Researcher: The target is the UPF0102 protein A2298_04465, from unclassified Gammaproteobacteria: MQTIGSQAESKALAFLKTQGLKLLERNFRCKLGEIDLIMQDKDFTVFVEVKYRKIINFGEPVETVTKSKQRKIIKAATFYLQQKDLFDKVPCRFDVVGILDDGQINWIKDAFIMG

The starting design is a 72-residue minibinder: MEEEEEREEGDADMEEFFKEFDIYELRILRRMLINVIKRAREKGGPNISDRMWNILQELEKILREMQKRAKQ

A model of the two together, with the target as the first chain:
């Protein structure tokens, strides 16, 4: 049985696979934070936050991630890279995938660009 | 008086954001910012590129300060 968030995550995963990315890990958790999907895009290790949004709540899809959430994701990603002995060995980035209730998918690469 | 904590110099907001990270986390952020700036300049987005450059310079200052303290 899947929640709406889990269904959105599965849709995001399927979409990213059609774009050529490979799944490395799903629902990574540590004391510092959580990461929905960890993917490989060529040389890049890609940390993905999946957001489910209604189309018209704001006039545009809202794929922003709060500074507080970004901190937790960055800390978890650093821990992941250290745990896998990949720190300083692989390029990485943080993406957001928005899943809209009409099925649209909005993929924003390098979404943690600071202001 | 009032305060729009979010509506001010981007550099000041980023300094507050960065201070909650350790040196390893900041090094990850630096690498990502360098990649973002490089990609933005290739696509011809100078305003975004300049802003990210200023943020990177602030991050570089913080990293130098942390490395000095670790070395003594």
């Amino acid at each position: 049985m899947q929640t709406i968030g889990s269904q959105a995550e599965s849709k995001a995963l399927a979409f990213l696979k059609t774009q050529g990315l490979k799944l490395l890990e799903r629902n990574f958790r540590c004391k510092l934070g959580e990461i929905d999907l960890i993917m490989q895009d060529k040389d890049f290790t890609v940390f993905v936050e999946v957001k489910y949004r209604k189309i018209i709540n704001f006039g545009e899809p809202v794929e922003t991630v709060t500074k507080s959430k970004q901190r937790k994701i960055i800390k978890a990603a650093t821990f992941y890279l250290q745990q896998k002995d990949l720190f300083d060995k692989v390029p990485c980035r943080f993406d957001v995938v928005g899943i809209l209730d009409d099925g649209q998918i909005n993929w924003i690469k390098d979404a943690f660009i600071m202001g | 008086m009032e305060e729009e904590e979010e509506r001010e110099e981007g550099d000041a907001d980023m300094e507050e954001f960065f201070k909650e990270f350790d040196i390893y986390e900041l090094r990850i952020l630096r690498r990502m910012l360098i990649n973002v700036i490089k990609r933005a300049r290739e696509k011809g987005g100078p305003n975004i590129s300049d802003r990210m450059w200023n943020i990177l310079q602030e991050l570089e200052k913080i990293l130098r300060e942390m490395q000095k303290r670790a070395k003594q």

Where do they meet?

Modeller: The binder's first two helices lie against a helical stretch of the target, Lys67 to Gln82, strand residues such as Phe94, and loops bearing Phe87, Asp88 and Asp110. All structures and binding outcomes here are computational estimates, and none has been measured. Each trial is compared with the template, the best design so far.

Researcher: Suppose the first trial introduces F21Y, I28M and L29Q. What happens to binding?

Modeller: It is predicted to weaken greatly, with no reliable pose. In the template, binder Phe21 and Leu29 both touch target Ile74, while Ile28 rests against Leu81, Phe87, Cys92 and Phe94. Added polarity may suit this greasy surface poorly, but the three replacements can't be separated.

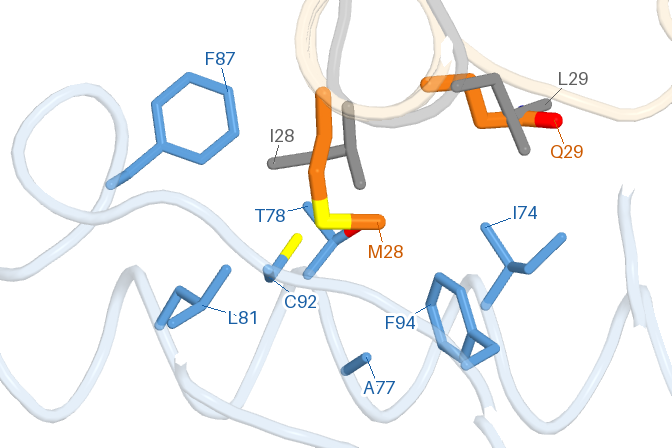
I28M and L29Q near target Ile74, Leu81 and Phe94, with old side chains gray, new ones orange and target residues blue. Dashes in these pictures mark polar contacts in a single prediction; the text counts only contacts that most of the models share.

Researcher: Could E25P, I28L, R31S and V36I give a tighter hold?

Modeller: No, a far looser one is predicted, without a credible docking. Binder Glu25 and Arg31 normally form salt bridges with target Lys75 and Asp88, and neither proline nor serine supplies the charge.

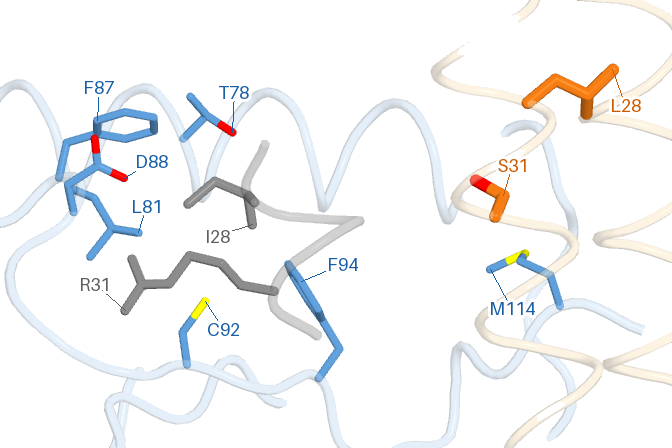
R31S and I28L overlaid on the template's pose, near target Asp88 and Phe94.

Researcher: Up, down or flat: I28L with R51K and E58T?

Modeller: Up, in the prediction, so this becomes the template. Binder Leu28 keeps target Leu81 and Cys92 but gives up Phe87 and Phe94. Lys51 and Thr58, on the third helix, make no lasting contact. The contacts don't explain the gain.

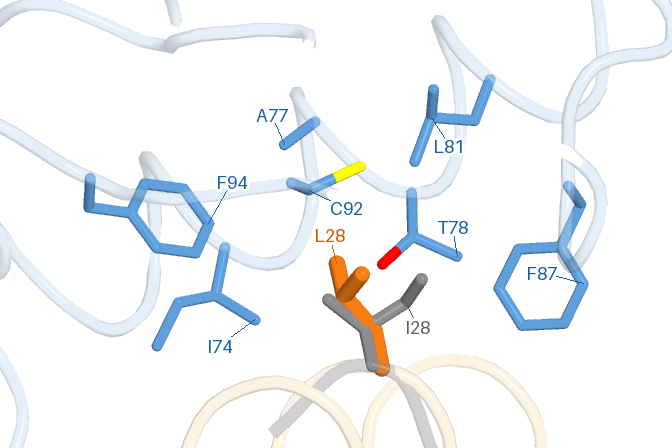
I28L beside target Leu81, Phe87, Cys92 and Phe94.

Researcher: Briefly: Y24F and binding?

Modeller: Little predicted effect, and the template stays. Either ring at this second-helix position lies against target Phe87, so the hydroxyl seems dispensable. Binder Met32 also loses touch with target Cys92.

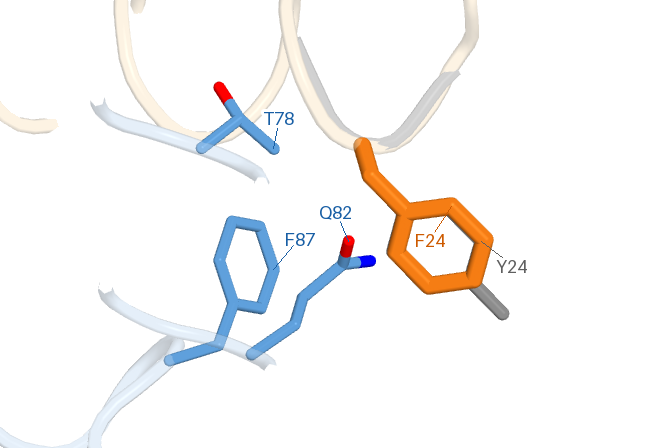
Y24F beside target Phe87.

Researcher: Do M14R, E20Q, E25R and I55M improve binding, or are they a liability?

Modeller: A severe predicted liability, leaving the binder's placement uncertain. Binder positions 14, 20 and 25 face target Lys67, Arg71 and Lys75 respectively. Removing two acids and adding two arginines plausibly repels that positive patch.

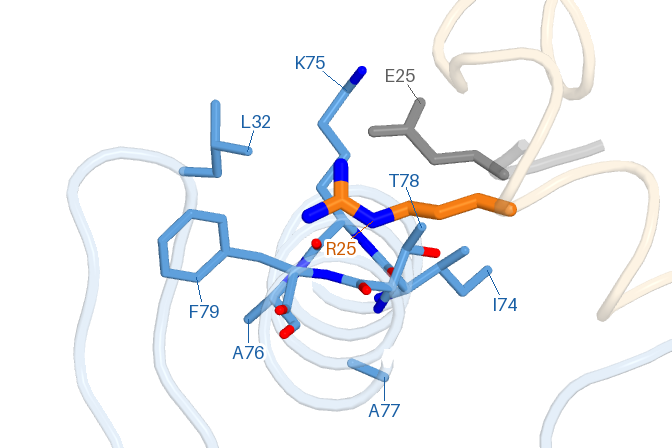
E25R overlaid on the template's pose, near target Lys75 and Thr78.

Researcher: What's the verdict on E20D, F21Y and K51Q?

Modeller: Unfavorable: weaker predicted binding. The shorter binder Asp20 retains a backbone hydrogen bond to target Lys75 but no longer lies against Arg71. Tyr21 keeps the old ring's partners, Arg71, Ile74 and Lys75, and Gln51 stays off the target. Lost reach at position 20 may contribute, though other contacts shift too.

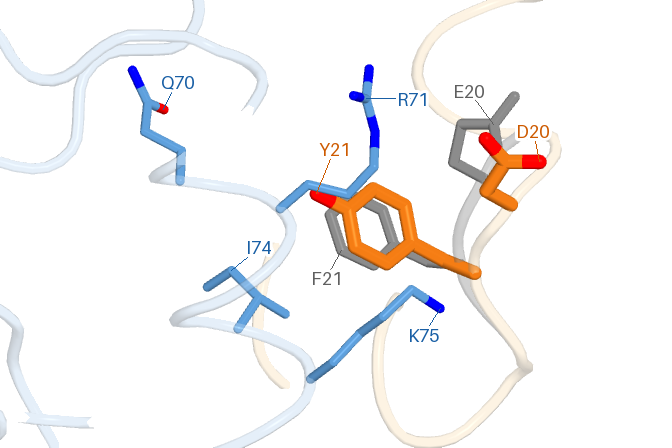
F21Y and E20D beside target Arg71, Ile74 and Lys75.

Researcher: Suppose we introduce R31Y, M32W, S49L and M52F. What happens?

Modeller: Probably little change in modelled binding, so none is kept. Binder Tyr31 trades a salt bridge with target Asp88 for packing against Asp88, Val90 and Pro91. Trp32 spreads to Phe112 and Ile113 and hydrogen-bonds to Asp110, while Phe52 preserves a contact with Met114. Gains and losses may cancel.

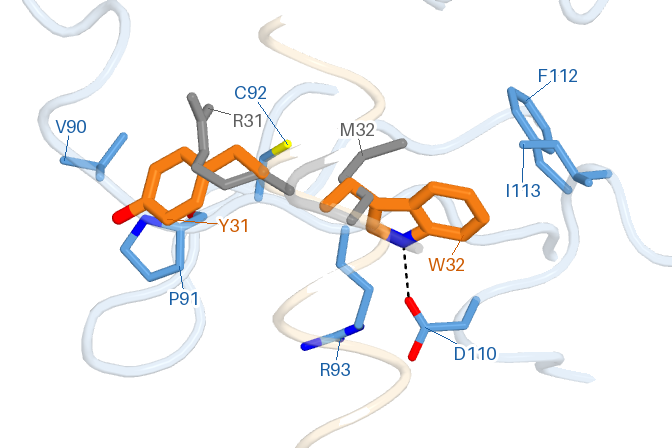
M32W and R31Y near target Val90, Pro91, Asp110 and Phe112.

Researcher: Could F21E, Y24Q, M32I and M52F tighten the hold?

Modeller: No, the computed hold is much looser, and no dependable pose emerges. The binder loses the rings that cover target Ile74 and Phe87. Polar substitutes probably cover those surfaces badly, though no single replacement can be blamed.

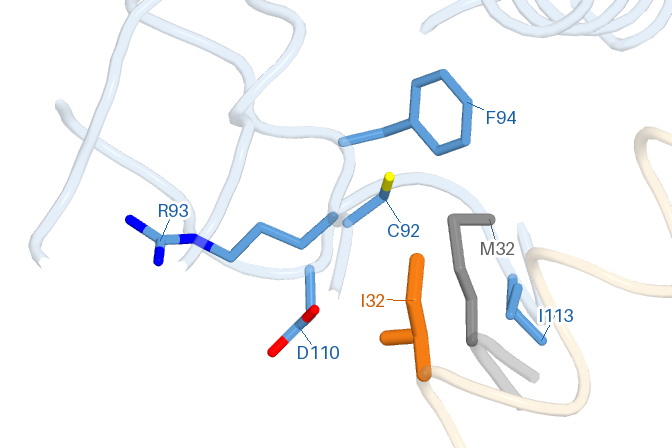
M32I overlaid on the template's pose, near target Cys92 and Phe94.

Researcher: Up, down or flat for E25P alone?

Modeller: Sharply down in the prediction, with no settled pose. Binder Glu25 lies against target Lys75 and Thr78 and pairs with the lysine's charge. Proline removes that salt bridge and, lacking a backbone NH, may also disturb the second helix. This alone could account for the second trial's result.

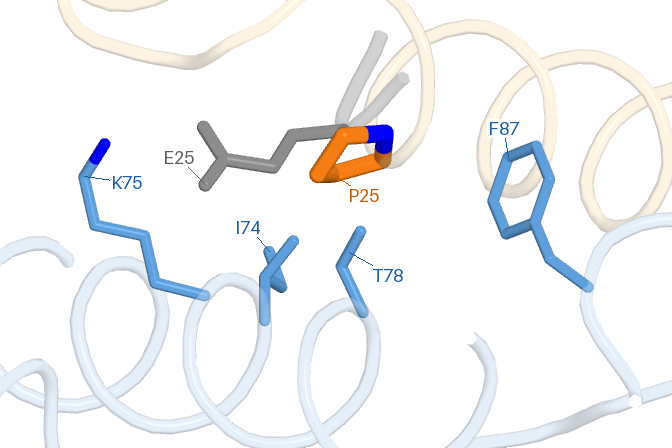
E25P overlaid on the template's pose, near target Lys75 and Thr78.

Researcher: Briefly: L29D, L33F and V36I?

Modeller: They badly impair predicted binding, and the docking becomes uncertain. Binder Leu29 covers target Ile74, Leu33 grazes Ile113, and Val36 meets Asp110. Burying aspartate against isoleucine is a plausible cost, although the two bulkier side chains could matter too.

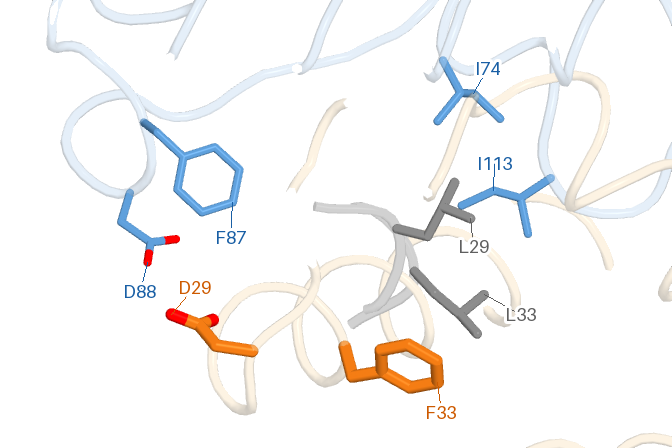
L29D and L33F overlaid on the template's pose, near target Ile74 and Ile113.

Researcher: Are F21W, R27V and V36D an improvement or a liability?

Modeller: A large predicted liability, and the binder sits differently. Its Trp21 leaves target Arg71 and Ile74, lying against Leu32, Lys75 and Thr78. Val27 loses the arginine's contact with Phe87 and salt bridge with Asp88. Asp36 hydrogen-bonds to Gln83, perhaps pushed from its old neighbor Asp110 by like charge.

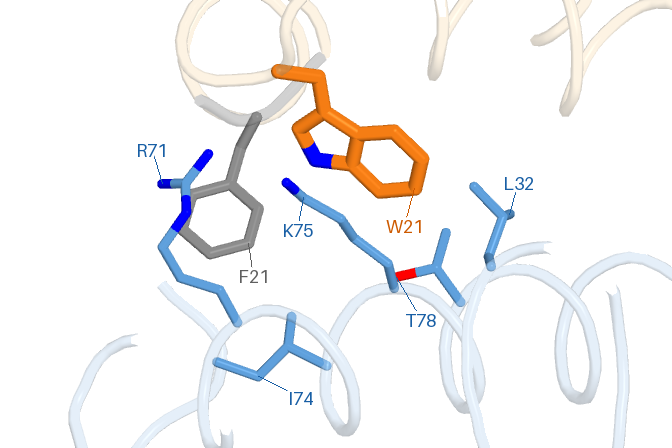
F21W with target Leu32, Arg71, Ile74, Lys75 and Thr78.

Researcher: What's the verdict on L29R?

Modeller: Unfavorable: binding is predicted to weaken. Binder Arg29 abandons target Ile74 and hydrogen-bonds to the backbone of Phe112 and Ile113. Those bonds apparently don't repay the lost hydrophobic packing, which fits the trials with glutamine and aspartate here.

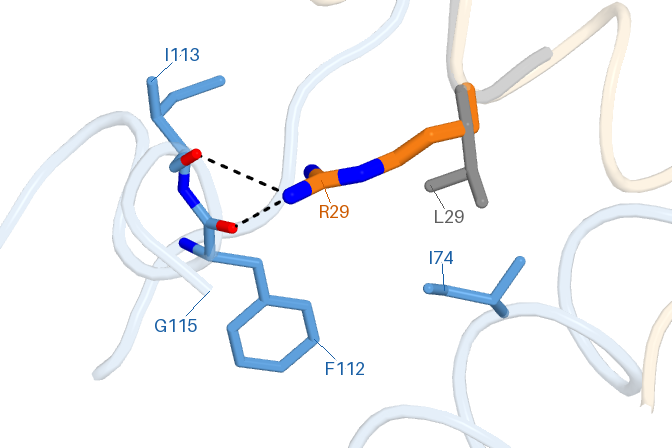
L29R near target Ile74, Phe112 and Ile113.

Researcher: Suppose R39N is introduced. What happens?

Modeller: Hardly any change is expected, so the template stands. Binder Arg39 leans on target Phe44 and forms a salt bridge with Asp110, whereas asparagine only brushes Asp110. That bridge seems to contribute little.

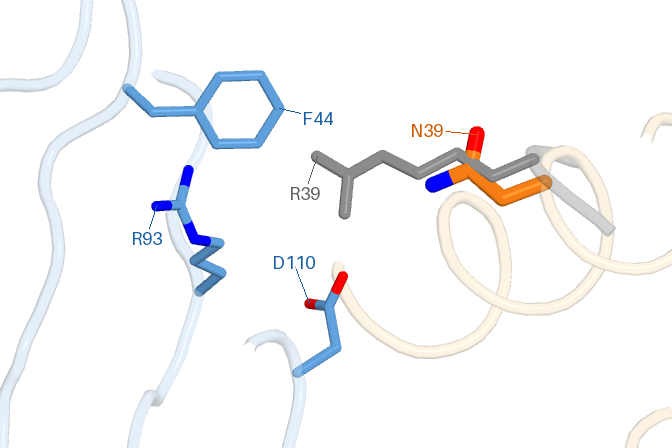
R39N near target Phe44 and Asp110.

Researcher: Could R39L give a tighter hold?

Modeller: No, the predicted hold stays similar, and arginine remains. Leucine likewise just grazes target Asp110. With charged, polar and greasy side chains faring alike, binder position 39 looks tolerant.

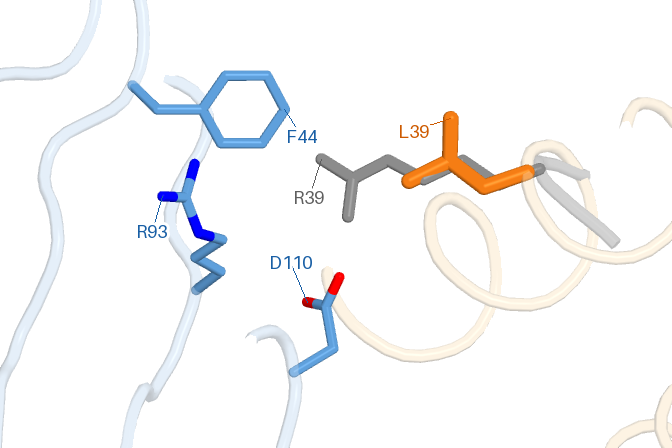
R39L near target Phe44 and Asp110.

Researcher: Up, down or flat: F21Y, E25R, R27F and M52Q?

Modeller: Far down in the prediction, with no trustworthy pose. The binder gives up salt bridges from Glu25 to target Lys75 and from Arg27 to Asp88. Arginine facing Lys75 is again a suspect, though again it isn't tested alone.

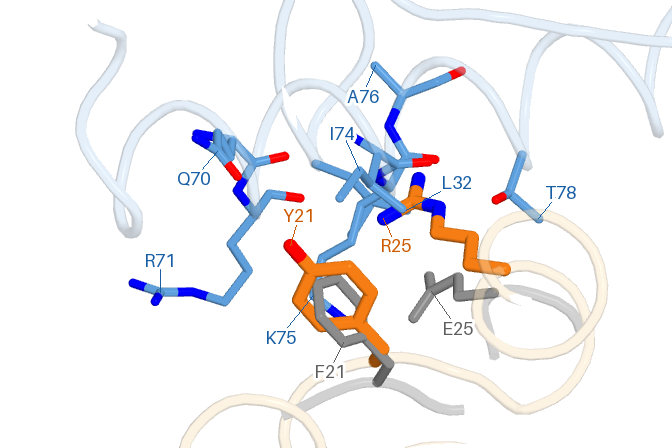
E25R and F21Y overlaid on the template's pose, near target Arg71, Ile74 and Lys75.

Researcher: Briefly: M32V and binding?

Modeller: It improves predicted binding and enters the template. Binder Val32 keeps methionine's contacts with target Cys92 and Phe94 and drops Arg93, while Leu28 picks up Ala77. A compact, less flexible side chain may settle more readily against this strand, but the contacts give no firm explanation.

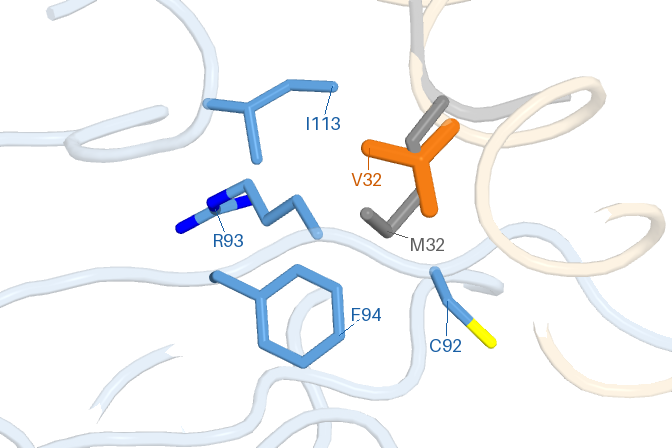
M32V beside target Cys92, Arg93 and Phe94.

Researcher: Do Y24F, R27K, N35R and P46E improve binding, or are they a liability?

Modeller: They improve it in the prediction, and all four join the template. Binder Arg35 keeps asparagine's contact with target Phe44, adding a hydrogen bond to the Cys92 backbone and a salt bridge with Asp110. Phe24 stays on Phe87, Lys27 loses the bridge to Asp88, and Glu46 makes no stable contact. Elsewhere, binder Leu28 regains target Phe94, while Phe17 loses Gln70 and Ile74. Arginine's reach is an appealing explanation, but N35R is never isolated.

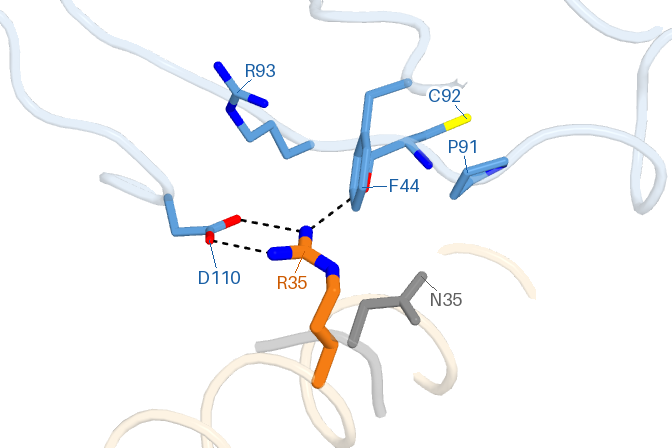
N35R beside target Phe44, Cys92 and Asp110.

Researcher: What's the verdict on E25P, I48R and I62V?

Modeller: Strongly unfavorable: much weaker predicted binding and no convincing pose. Binder Ile48 and Ile62 have no regular target partners, while Glu25 pairs with target Lys75. The proline could suffice, given its effect alone.

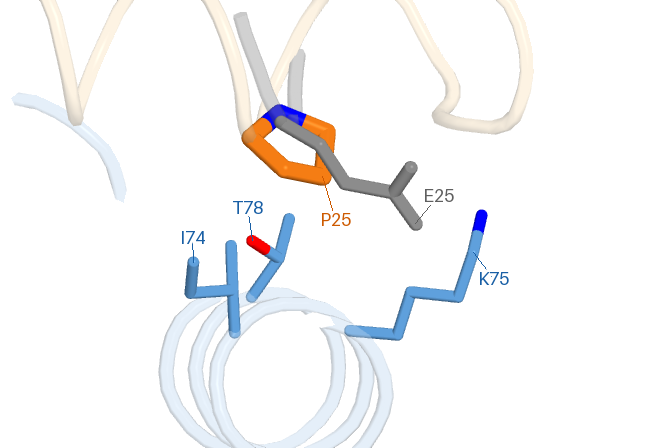
E25P overlaid on the template's pose, near target Ile74, Lys75 and Thr78.

Researcher: Which design comes out best overall?

Modeller: The one carrying Y24F, R27K, I28L, M32V, N35R, P46E, R51K and E58T. It is predicted to bind far better than the start, with a confidently modelled interface: MEEEEEREEGDADMEEFFKEFDIFELKLLRRVLIRVIKRAREKGGENISDKMWNILQTLEKILREMQKRAKQ

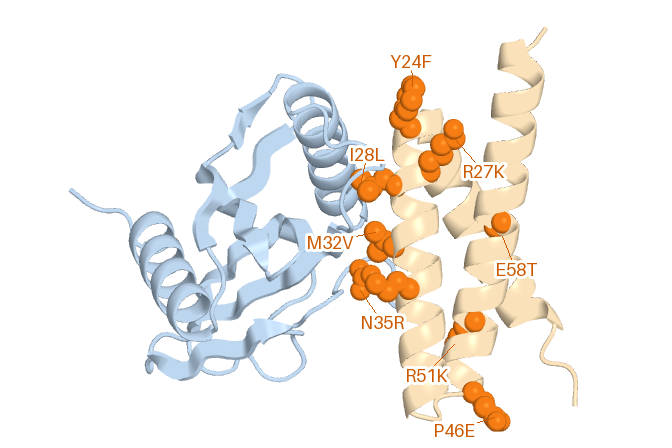
The final complex, with the target pale blue, the binder pale orange and side chains that differ from the start as orange spheres.

Researcher: What does this target want from a binder?

Modeller: The predictions favor a hydrophobic center: binder Phe21 and Leu29 over target Ile74, an aromatic ring at 24 against Phe87, Leu28 against Leu81, Cys92 and Phe94, and compact Val32 on Phe94. Around it they favor complementary charges, with binder Glu20 and Glu25 facing target Arg71 and Lys75, and Arg31 and Arg35 facing Asp88 and Asp110. Position 39 is forgiving.

They argue against proline at 25 and arginine at 29. More tentatively, because these replacements come only in groups, avoid a positive charge at 25, other polar side chains at 29, and replacing Phe21.